Target, SWIM-type domain-containing protein: MHSSVIGKIEKANRYARETDRISMDRLSVTFRGDNDTHRVSLEAETWNCNCHYFQSWQTCAHILALQKVLGGMLPEGAQTSLFPSAPESTTLAEPSRA
Starting binder, 86 residues: QSLRERRRILRAHLAAASQKLVNILRKDGIEATMRLRQSERPFRLFSTFRVRVRSESQRRFARDDFNFFRDMAADTPGIELRLRIQ

The two are predicted to dock like this:
Amino acid sequence: MHSSVIGKIEKANRYARETDRISMDRLSVTFRGDNDTHRVSLEAETWNCNCHYFQSWQTCAHILALQKVLGGMLPEGAQTSLFPSAPESTTLAEPSRA
Amino acid sequence: QSLRERRRILRAHLAAASQKLVNILRKDGIEATMRLRQSERPFRLFSTFRVRVRSESQRRFARDDFNFFRDMAADTPGIELRLRIQ
């Protein structure tokens, strides 16, 4: 096996762990939901989905799932949600007691 | 950031998101109101939606939109959501 091929494979493995190198400009995916298959797209910071929740809410379970999977690879404006991500373990309520 | 300030921010987000649900229901012709309440021991925010439906289709739409809203809030601690249908 050629040594340059082995080096490229090792570099690819390293890059796969460094997702902050990746910036998503656009995507188009087929998303299999529980009952139907949906088309989800992102152009710059604008999402679209052909499901009925997107028509009302301008978001949906498919977009929320993609935001979780792609994370920081998405533009900052593509991560907007109704509720901000909870601060890391910072509780907004006192712990419950019995 | 103080605990009081974080609680105020969460309340503001819940109020805005709750009003969005009310507006969506109203666009579908469903009478809807909401009330936001706060408890202190433990701290919790309660958003209760009251809807009046005129058909089984409206009942299903209200429940589906509420369930979607509830699911979006599921990872946010300190929030209780309720739907009351007439």
Every structure and every binding effect described here is a computer prediction, and nothing has been measured.

## Mutant 1: Asp65→Asn / Thr76→His

Q: The parent here is the starting binder. Asp65 sits on its helix 2 and Thr76 in the loop just after that helix. What happens when the first loses its charge and the second becomes a larger, aromatic residue?

A: The pair is predicted to be helpful, so both mutations carry forward into a new parent. Asn65 keeps the side-chain hydrogen bond that Asp65 makes to the target's Trp57. The visible change is at 76: Thr76 only grazes the target's Phe83, while His76 lies against Phe83 and Ala86 and hydrogen-bonds to the backbone of Pro84. The added contacts probably contribute, but the two mutations are not tested apart.

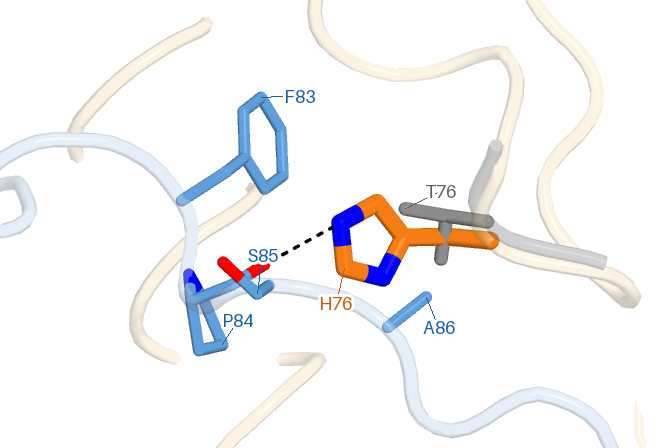
Thr76→His in close-up, old side chain gray and new one orange, with the target's Phe83, Pro84, Ser85 and Ala86 in blue. Each close-up shows one of several predicted models, with close polar atoms joined by dashes; the discussion ignores those that don't recur across predictions.

## Mutant 2: Leu14→Val / Asp64→Tyr

Q: The parent now carries Asn65 and His76. Can helix 1 take a slightly smaller residue at 14 while helix 2 gains an aromatic ring at 64?

A: This mutant is predicted to be harmful, and the parent stays. Val14 still touches the target's Phe83, as Leu14 does. Tyr64 keeps the backbone hydrogen bond to the target's Tyr53 and adds side-chain contact with it, and the binder's Lys20 gains a hydrogen bond to the backbone of Trp57. On contacts alone this looks like a gain, so they do not explain the result.

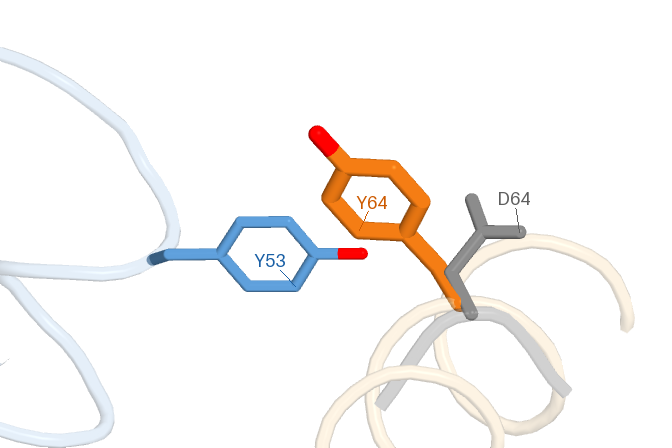
Asp64→Tyr in close-up, with the target's Tyr53.

## Mutant 3: Asn65→Phe / Phe69→Tyr

Q: Positions 65 and 69 are one turn apart on helix 2. What if the polar residue becomes aromatic and the aromatic one gains a hydroxyl?

A: Together they are predicted to be strongly harmful, and the parent is kept. In the parent, Asn65 hydrogen-bonds to the target's Trp57, and Phe69 sits against Trp57 and Phe83. The model gives no reliable placement for the mutant, so its new contacts cannot be read. One likely factor is that Phe65 has no polar side-chain group to replace the lost hydrogen bond.

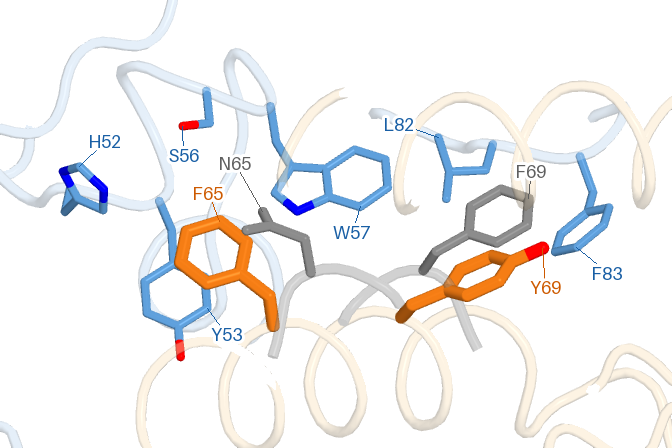
Asn65→Phe and Phe69→Tyr in close-up, with the target's His52, Tyr53, Ser56, Trp57, Leu82 and Phe83.

## Mutant 4: Arg6→Met / Phe69→Trp

Q: Arg6 lies near the start of helix 1, and Phe69 is on helix 2. Does swapping a charge for a greasy chain, and one aromatic for a bigger one, improve the fit?

A: No: the mutant is predicted to be strongly harmful, and neither mutation is kept. Trp69 holds the contacts with the target's Trp57 and Phe83 and adds Leu82. Arg6 has only a light touch on the target's Thr91, and Met6 has no lasting contact. Meanwhile the binder's Arg7 and Phe43 let go of the target's Leu92. The larger Trp69 may be hard to fit without disturbing its surroundings, though the two mutations cannot be separated.

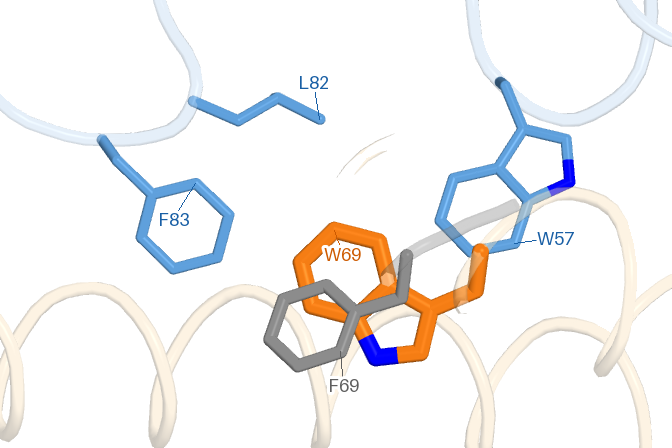
Phe69→Trp in close-up, with the target's Trp57, Leu82 and Phe83.

## Mutant 5: Ile24→Gly / Pro77→Asp

Q: Ile24 is on helix 1 and Pro77 is in the loop after helix 2. What does the binder lose if 24 has no side chain and 77 becomes charged?

A: A great deal, it seems: this mutant is predicted to be strongly harmful, and the parent stands. Ile24 rests on the target's Ser56 and Trp57, whereas Pro77 has no steady contact with the target. No trustworthy placement emerges for the mutant. Gly24 has no side chain to cover Trp57, which is a probable part of the damage, but Asp77 may add to it.

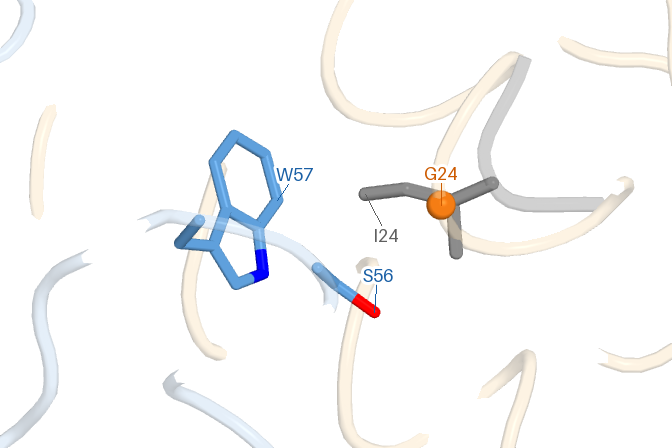
Ile24→Gly in close-up, with the target's Ser56 and Trp57.

## Mutant 6: His13→Leu / Asp64→Thr

Q: His13 is on helix 1 and Asp64 on helix 2. Would a purely greasy residue at 13 and a small uncharged one at 64 serve as well?

A: The combination is predicted to be harmful, so the parent does not change. His13 sits firmly against the target's Phe83 and Pro84; Leu13 makes only light contact with those two and Leu82. Thr64 touches the target's Tyr53 with its side chain but gives up the backbone hydrogen bond that Asp64 makes there. The binder's His76 also loses its hydrogen bond to the backbone of Pro84. The weaker contacts fit the poorer prediction, without showing which mutation matters more.

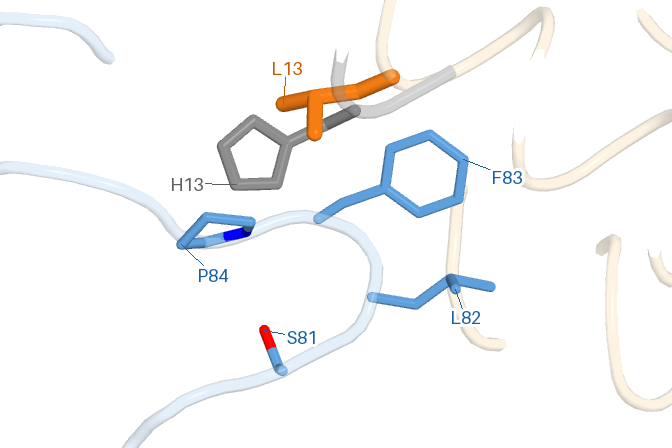
His13→Leu in close-up, with the target's Ser81, Leu82, Phe83 and Pro84.

## Mutant 7: Leu10→Ile / Phe68→Leu

Q: One mutation reshapes a greasy side chain on helix 1, and the other replaces an aromatic ring on helix 2 with a smaller greasy chain. Is greasiness enough?

A: Apparently not, as the mutant is predicted to be harmful and is set aside. Ile10 gains firmer contact with the target's Phe83 and Leu92. Leu68 keeps Tyr53, Trp57 and Cys60 but loses Thr59, and the binder's Phe69 loses Phe83. Asp64 trades its backbone hydrogen bond to Tyr53 for a side-chain one. A likely reason is that Leu68 is smaller than Phe68 and covers less of the target, though Ile10 could also play a part.

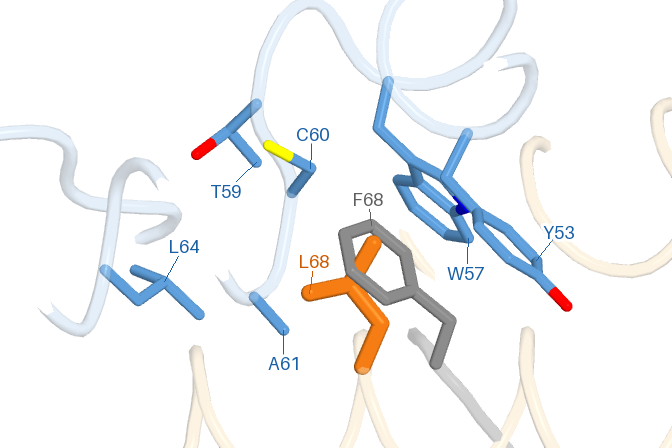
Phe68→Leu in close-up, with the target's Tyr53, Trp57, Thr59, Cys60, Ala61 and Leu64.

## Mutant 8: Phe69→Leu

Q: This time helix 2 changes alone, at 69. What if the aromatic ring there gives way to a smaller, flexible greasy chain?

A: The mutation is predicted to be helpful, and Leu69 joins Asn65 and His76 in the new parent. Leu69 still touches the target's Trp57 and Phe83, just as Phe69 does, and the neighbouring Met72 of the binder now reaches Phe83 too. In exchange, the binder's Leu3, Arg7 and Phe43 lose contact with the target's Leu92. The smaller side chain may leave room for Met72, and being the only mutation, it earns the credit for the gain.

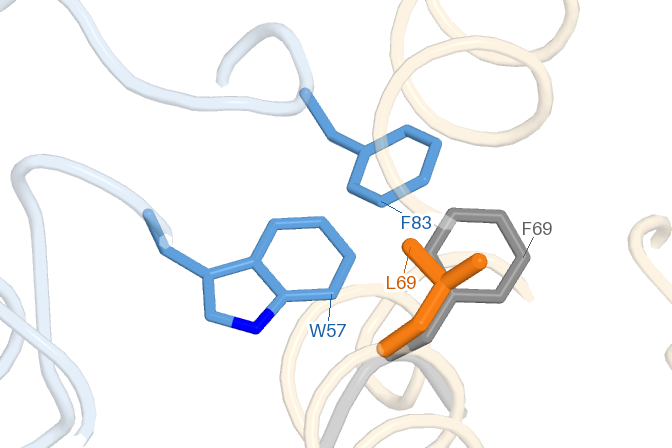
Phe69→Leu in close-up, with the target's Trp57 and Phe83.

## Mutant 9: Leu10→Lys / Phe68→Lys

Q: Now each helix trades a greasy residue for a positive charge. Can the surface of the target accept that?

A: The pair is predicted to be strongly harmful, and the parent remains. There, Leu10 sits on the target's Pro84, and Phe68 covers Tyr53, Trp57, Thr59 and Cys60. The mutant has no placement firm enough to interpret. Putting a charged chain where Phe68 meets largely greasy and aromatic residues is probably costly, but Lys10 is not ruled out as a cause.

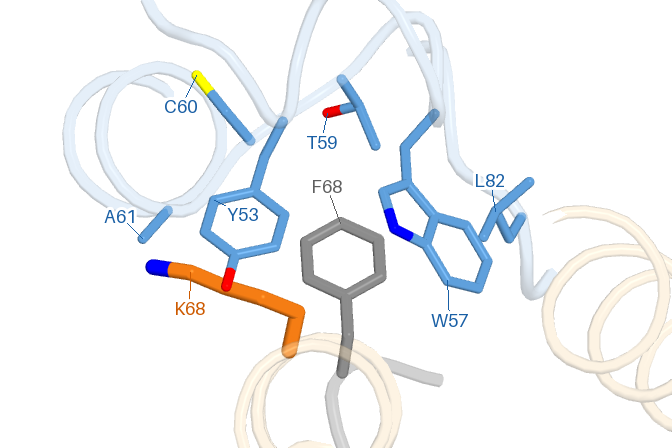
Phe68→Lys in close-up, with the target's Tyr53, Trp57, Thr59, Cys60, Ala61 and Leu82.

## Mutant 10: Phe68→Ser

Q: Position 68 on helix 2 changes by itself, from a large ring to a small polar residue. How much rests on that ring?

A: Much of the predicted binding does: this single mutation is predicted to be strongly harmful, and Phe68 stays. Ser68 still touches the target's Tyr53 and Trp57 but no longer reaches Thr59 or Cys60. On helix 1, the binder's Leu3 and Leu10 pick up Leu92, and His13 picks up Leu82, yet this does not compensate. The probable cause is the loss of a large greasy surface.

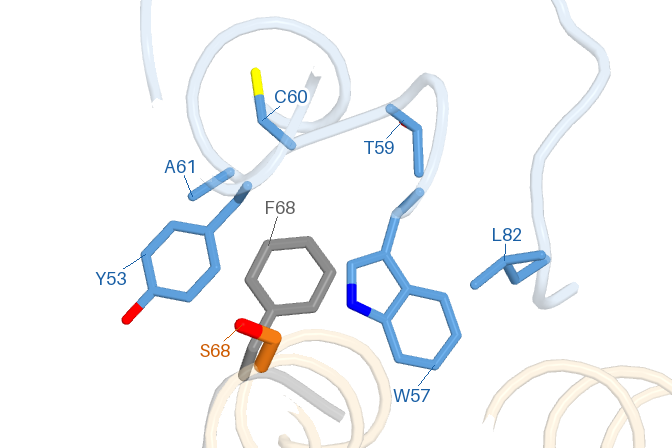
Phe68→Ser in close-up, with the target's Tyr53, Trp57, Thr59, Cys60, Ala61 and Leu82.

## Mutant 11: His13→Trp

Q: His13 on helix 1 already lies against the target. Does a much larger aromatic residue hold on better?

A: The mutation is predicted to be strongly harmful, so His13 remains in the parent. Trp13 touches the target's Leu82 and Phe83 but gives up Pro84, and the whole binder shifts on the target. Ala17 and Lys20 gain Phe83, while Leu14 and Leu69 lose it and Leu10 loses Pro84. Trp is probably too bulky here for the parent's arrangement to survive.

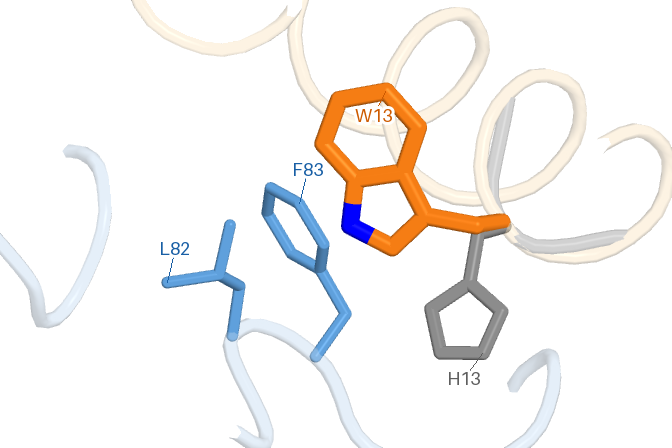
His13→Trp in close-up, the old binder laid onto the new pose, with the target's Leu82 and Phe83.

## Mutant 12: His13→Met / Phe68→Tyr

Q: Here 13 becomes a flexible greasy chain, and 68 keeps its ring but gains a hydroxyl. Is this a gentler change?

A: Not by the prediction, which finds the pair strongly harmful; both are dropped. Met13 keeps the target's Phe83 and Pro84. Tyr68 still sits against Tyr53, Trp57 and Cys60 and even adds hydrogen bonds to the backbone of Thr59 and Cys60. The binder's Leu10 does lose Pro84, but that seems small beside the size of the effect. The contacts leave this result largely unexplained.

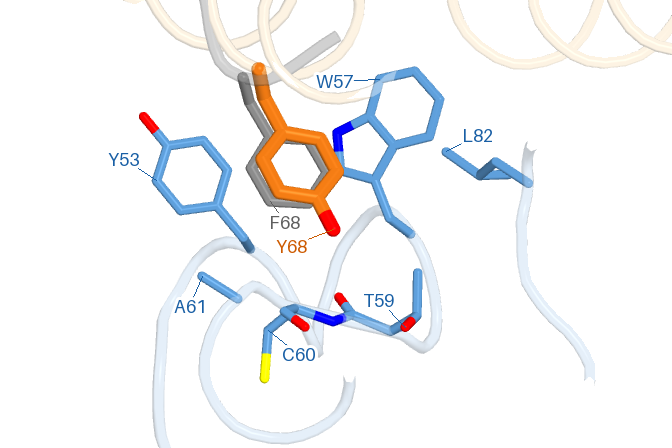
Phe68→Tyr in close-up, with the target's Tyr53, Trp57, Thr59, Cys60, Ala61 and Leu82.

## Mutant 13: Ala17→Ile / Asp75→Gln

Q: Ala17 is a small residue on helix 1, and Asp75 is a negative one in the loop after helix 2. What follows from enlarging the first and neutralizing the second?

A: The mutant is predicted to be strongly harmful, and the parent holds. Ile17 turns a light touch on the target's Trp57 and Phe83 into fuller contact with Leu82 and Phe83. Gln75, however, loses the salt bridge that Asp75 forms with the target's Lys68, and only brushes Ser81 and Ser89. Without a charge, Gln cannot replace that salt bridge, a plausible part of the loss; the share due to Ile17 is unknown.

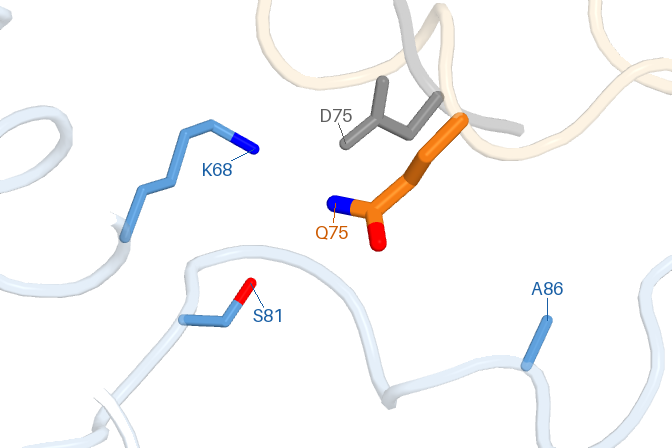
Asp75→Gln in close-up, with the target's Lys68, Ser81 and Ala86.

## Mutant 14: Ala17→Phe / Ile24→Leu

Q: Both mutations are on helix 1: a small residue becomes a large ring, and one greasy chain is swapped for another of the same size. Does the helix tolerate them?

A: It does not appear to, since the two together are predicted to be strongly harmful. The parent is unchanged. Phe17 now lies against the target's Phe83, and Leu24 keeps the contacts of Ile24 with Ser56 and Trp57. What disappears is the hydrogen bond from the binder's His76 to the backbone of Pro84. Phe17 may simply be too large for a place that Ala fills, but the contacts do not prove it.

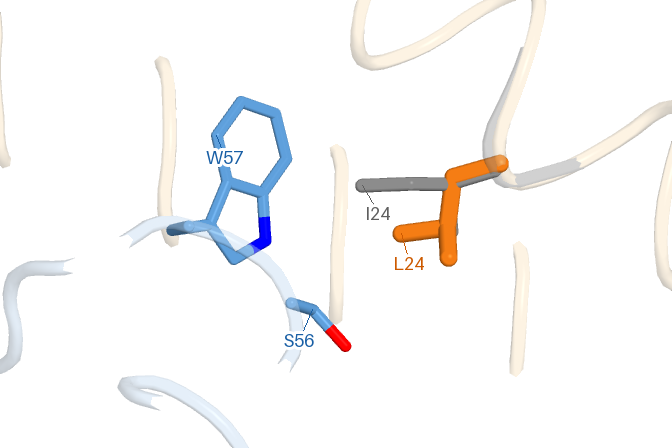
Ile24→Leu in close-up, the old binder laid onto the new pose, with the target's Ser56 and Trp57.

## Mutant 15: Leu69→Tyr

Q: With Leu69 in the parent, what does an aromatic residue with a hydroxyl do at this point of helix 2?

A: Tyr69 is predicted to be harmful, and Leu69 stays. The new ring touches the target's Trp57, Leu82 and Phe83, one residue more than Leu69 does. But the binder's Met72 moves off Phe83 and onto Trp57, and His76 loses Pro84. More contact at 69 itself is thus no advantage; the larger side chain probably crowds its neighbours.

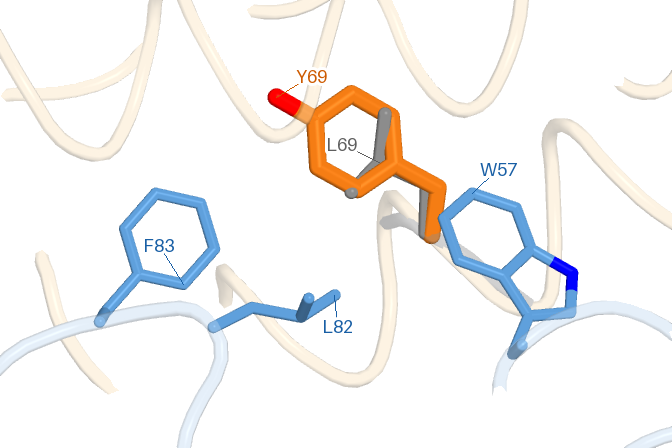
Leu69→Tyr in close-up, with the target's Trp57, Leu82 and Phe83.

## Mutant 16: Lys20→Val / Phe68→Val

Q: Lys20 on helix 1 and Phe68 on helix 2 both become a short greasy residue. Can Val stand in for either?

A: As a pair they are predicted to be strongly harmful, and neither is adopted. Lys20 lies along the target's Trp57 and hydrogen-bonds to its backbone and to Gln58; Phe68 covers Tyr53, Trp57, Thr59 and Cys60. The mutant's placement is too uncertain to show what replaces this. Val cannot make the side-chain hydrogen bonds of Lys and is smaller than Phe, so either loss could contribute.

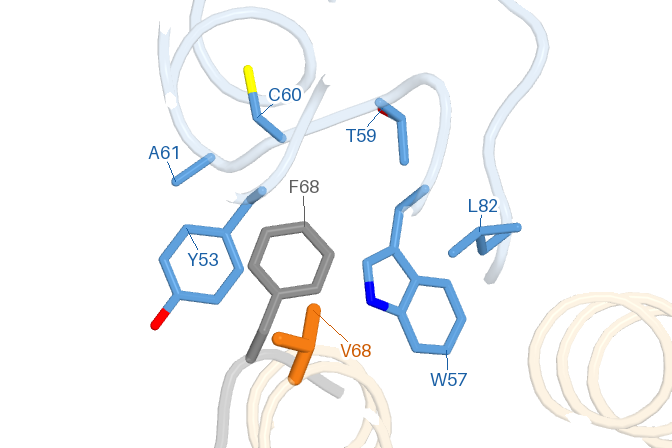
Phe68→Val in close-up, with the target's Tyr53, Trp57, Thr59, Cys60, Ala61 and Leu82.

## Mutant 17: Arg6→Phe / Leu10→Lys

Q: One turn apart on helix 1, a charged residue becomes aromatic and a greasy one becomes charged. Is it a fair trade?

A: The exchange is predicted to be harmful, and the parent survives again. Phe6 gains broad contact with the target's Pro84, Ser85, Ala86 and Pro87, where Arg6 only skims Pro87. Lys10 barely meets Pro84, which Leu10 covers well. The binder's Met72 also loses Phe83, and His76 loses Pro84. A charged chain probably suits the Pro84 contact less than Leu does, though Phe6 may also disturb the fit.

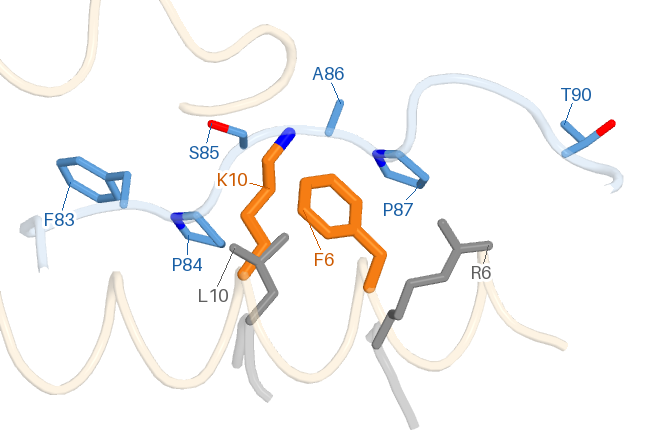
Arg6→Phe and Leu10→Lys in close-up, with the target's Phe83, Pro84, Ser85, Ala86, Pro87 and Thr90.

## Mutant 18: Lys20→Ile / Ile24→Phe

Q: Two neighbouring turns of helix 1 become greasier at 20 and bulkier at 24. Does that strengthen the hold on the target's helix?

A: On the contrary, the mutant is predicted to be strongly harmful, and the parent is retained. Ile20 still touches the target's Trp57 but loses the hydrogen bonds to the Trp57 backbone and to Gln58. Phe24 keeps Ser56 and Trp57. The missing hydrogen bonds are a likely contributor, since Ile has no polar side-chain group, but the larger Phe24 may matter as well.

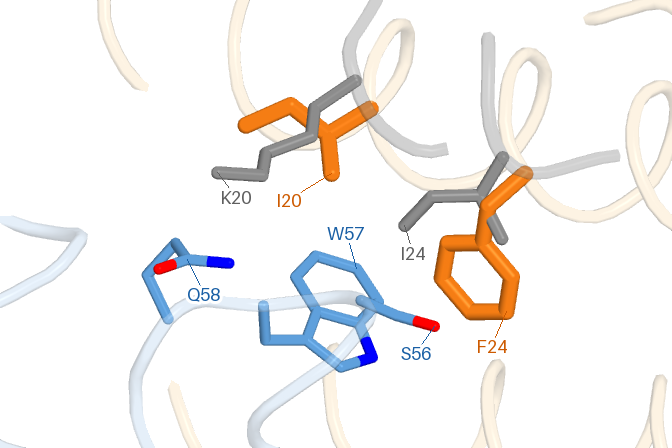
Lys20→Ile and Ile24→Phe in close-up, with the target's Ser56, Trp57 and Gln58.

## The best design

Q: Which design comes out on top?

A: Mutant 8 does, with Asn65, His76 and Leu69. It is predicted to bind far better than the starting binder.

Final binder: QSLRERRRILRAHLAAASQKLVNILRKDGIEATMRLRQSERPFRLFSTFRVRVRSESQRRFARDNFNFLRDMAADHPGIELRLRIQ

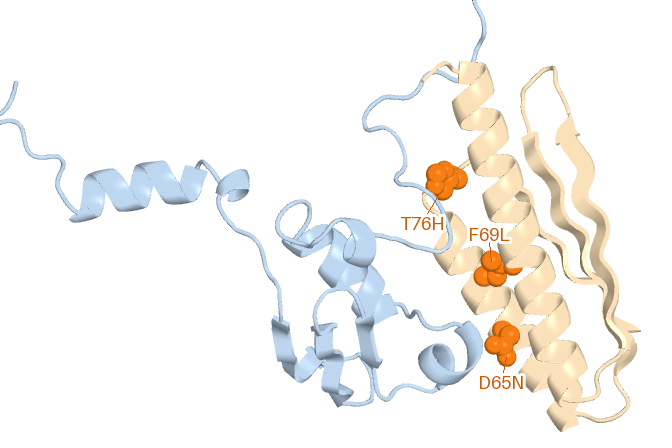
The whole final complex, target pale blue and binder pale orange, with the side chains that differ from the start as orange spheres.

## What this target wants

Q: What do the predictions favor in a binder for this target?

A: They favor two helices that together cover the target's Trp57 and Phe83. The clearest demand is at 68, where Phe covers Tyr53, Trp57, Thr59 and Cys60: Ser alone is strongly harmful, and no mutant with Leu, Val, Lys or Tyr there does better. At 69 a mid-sized greasy Leu is favored over Phe and over Tyr, and Trp fares badly in its one, paired trial.

On helix 1, His is favored at 13, where Trp alone is strongly harmful. Lys20, with its hydrogen bonds, and Ile24, against Trp57, also look worth keeping, as does a small Ala at 17; these three are tested only in pairs, so the evidence is less certain. The same doubt applies to a greasy Leu at 10 and to a negative Asp at 75, facing the target's Lys68. Asn65 and His76 are favored together, with their shares unknown.

The things to avoid are polar or charged residues at 68, oversized ones at 13 and 69, and the assumption that more contacts mean better binding: several mutants gain contacts and are still predicted to be worse.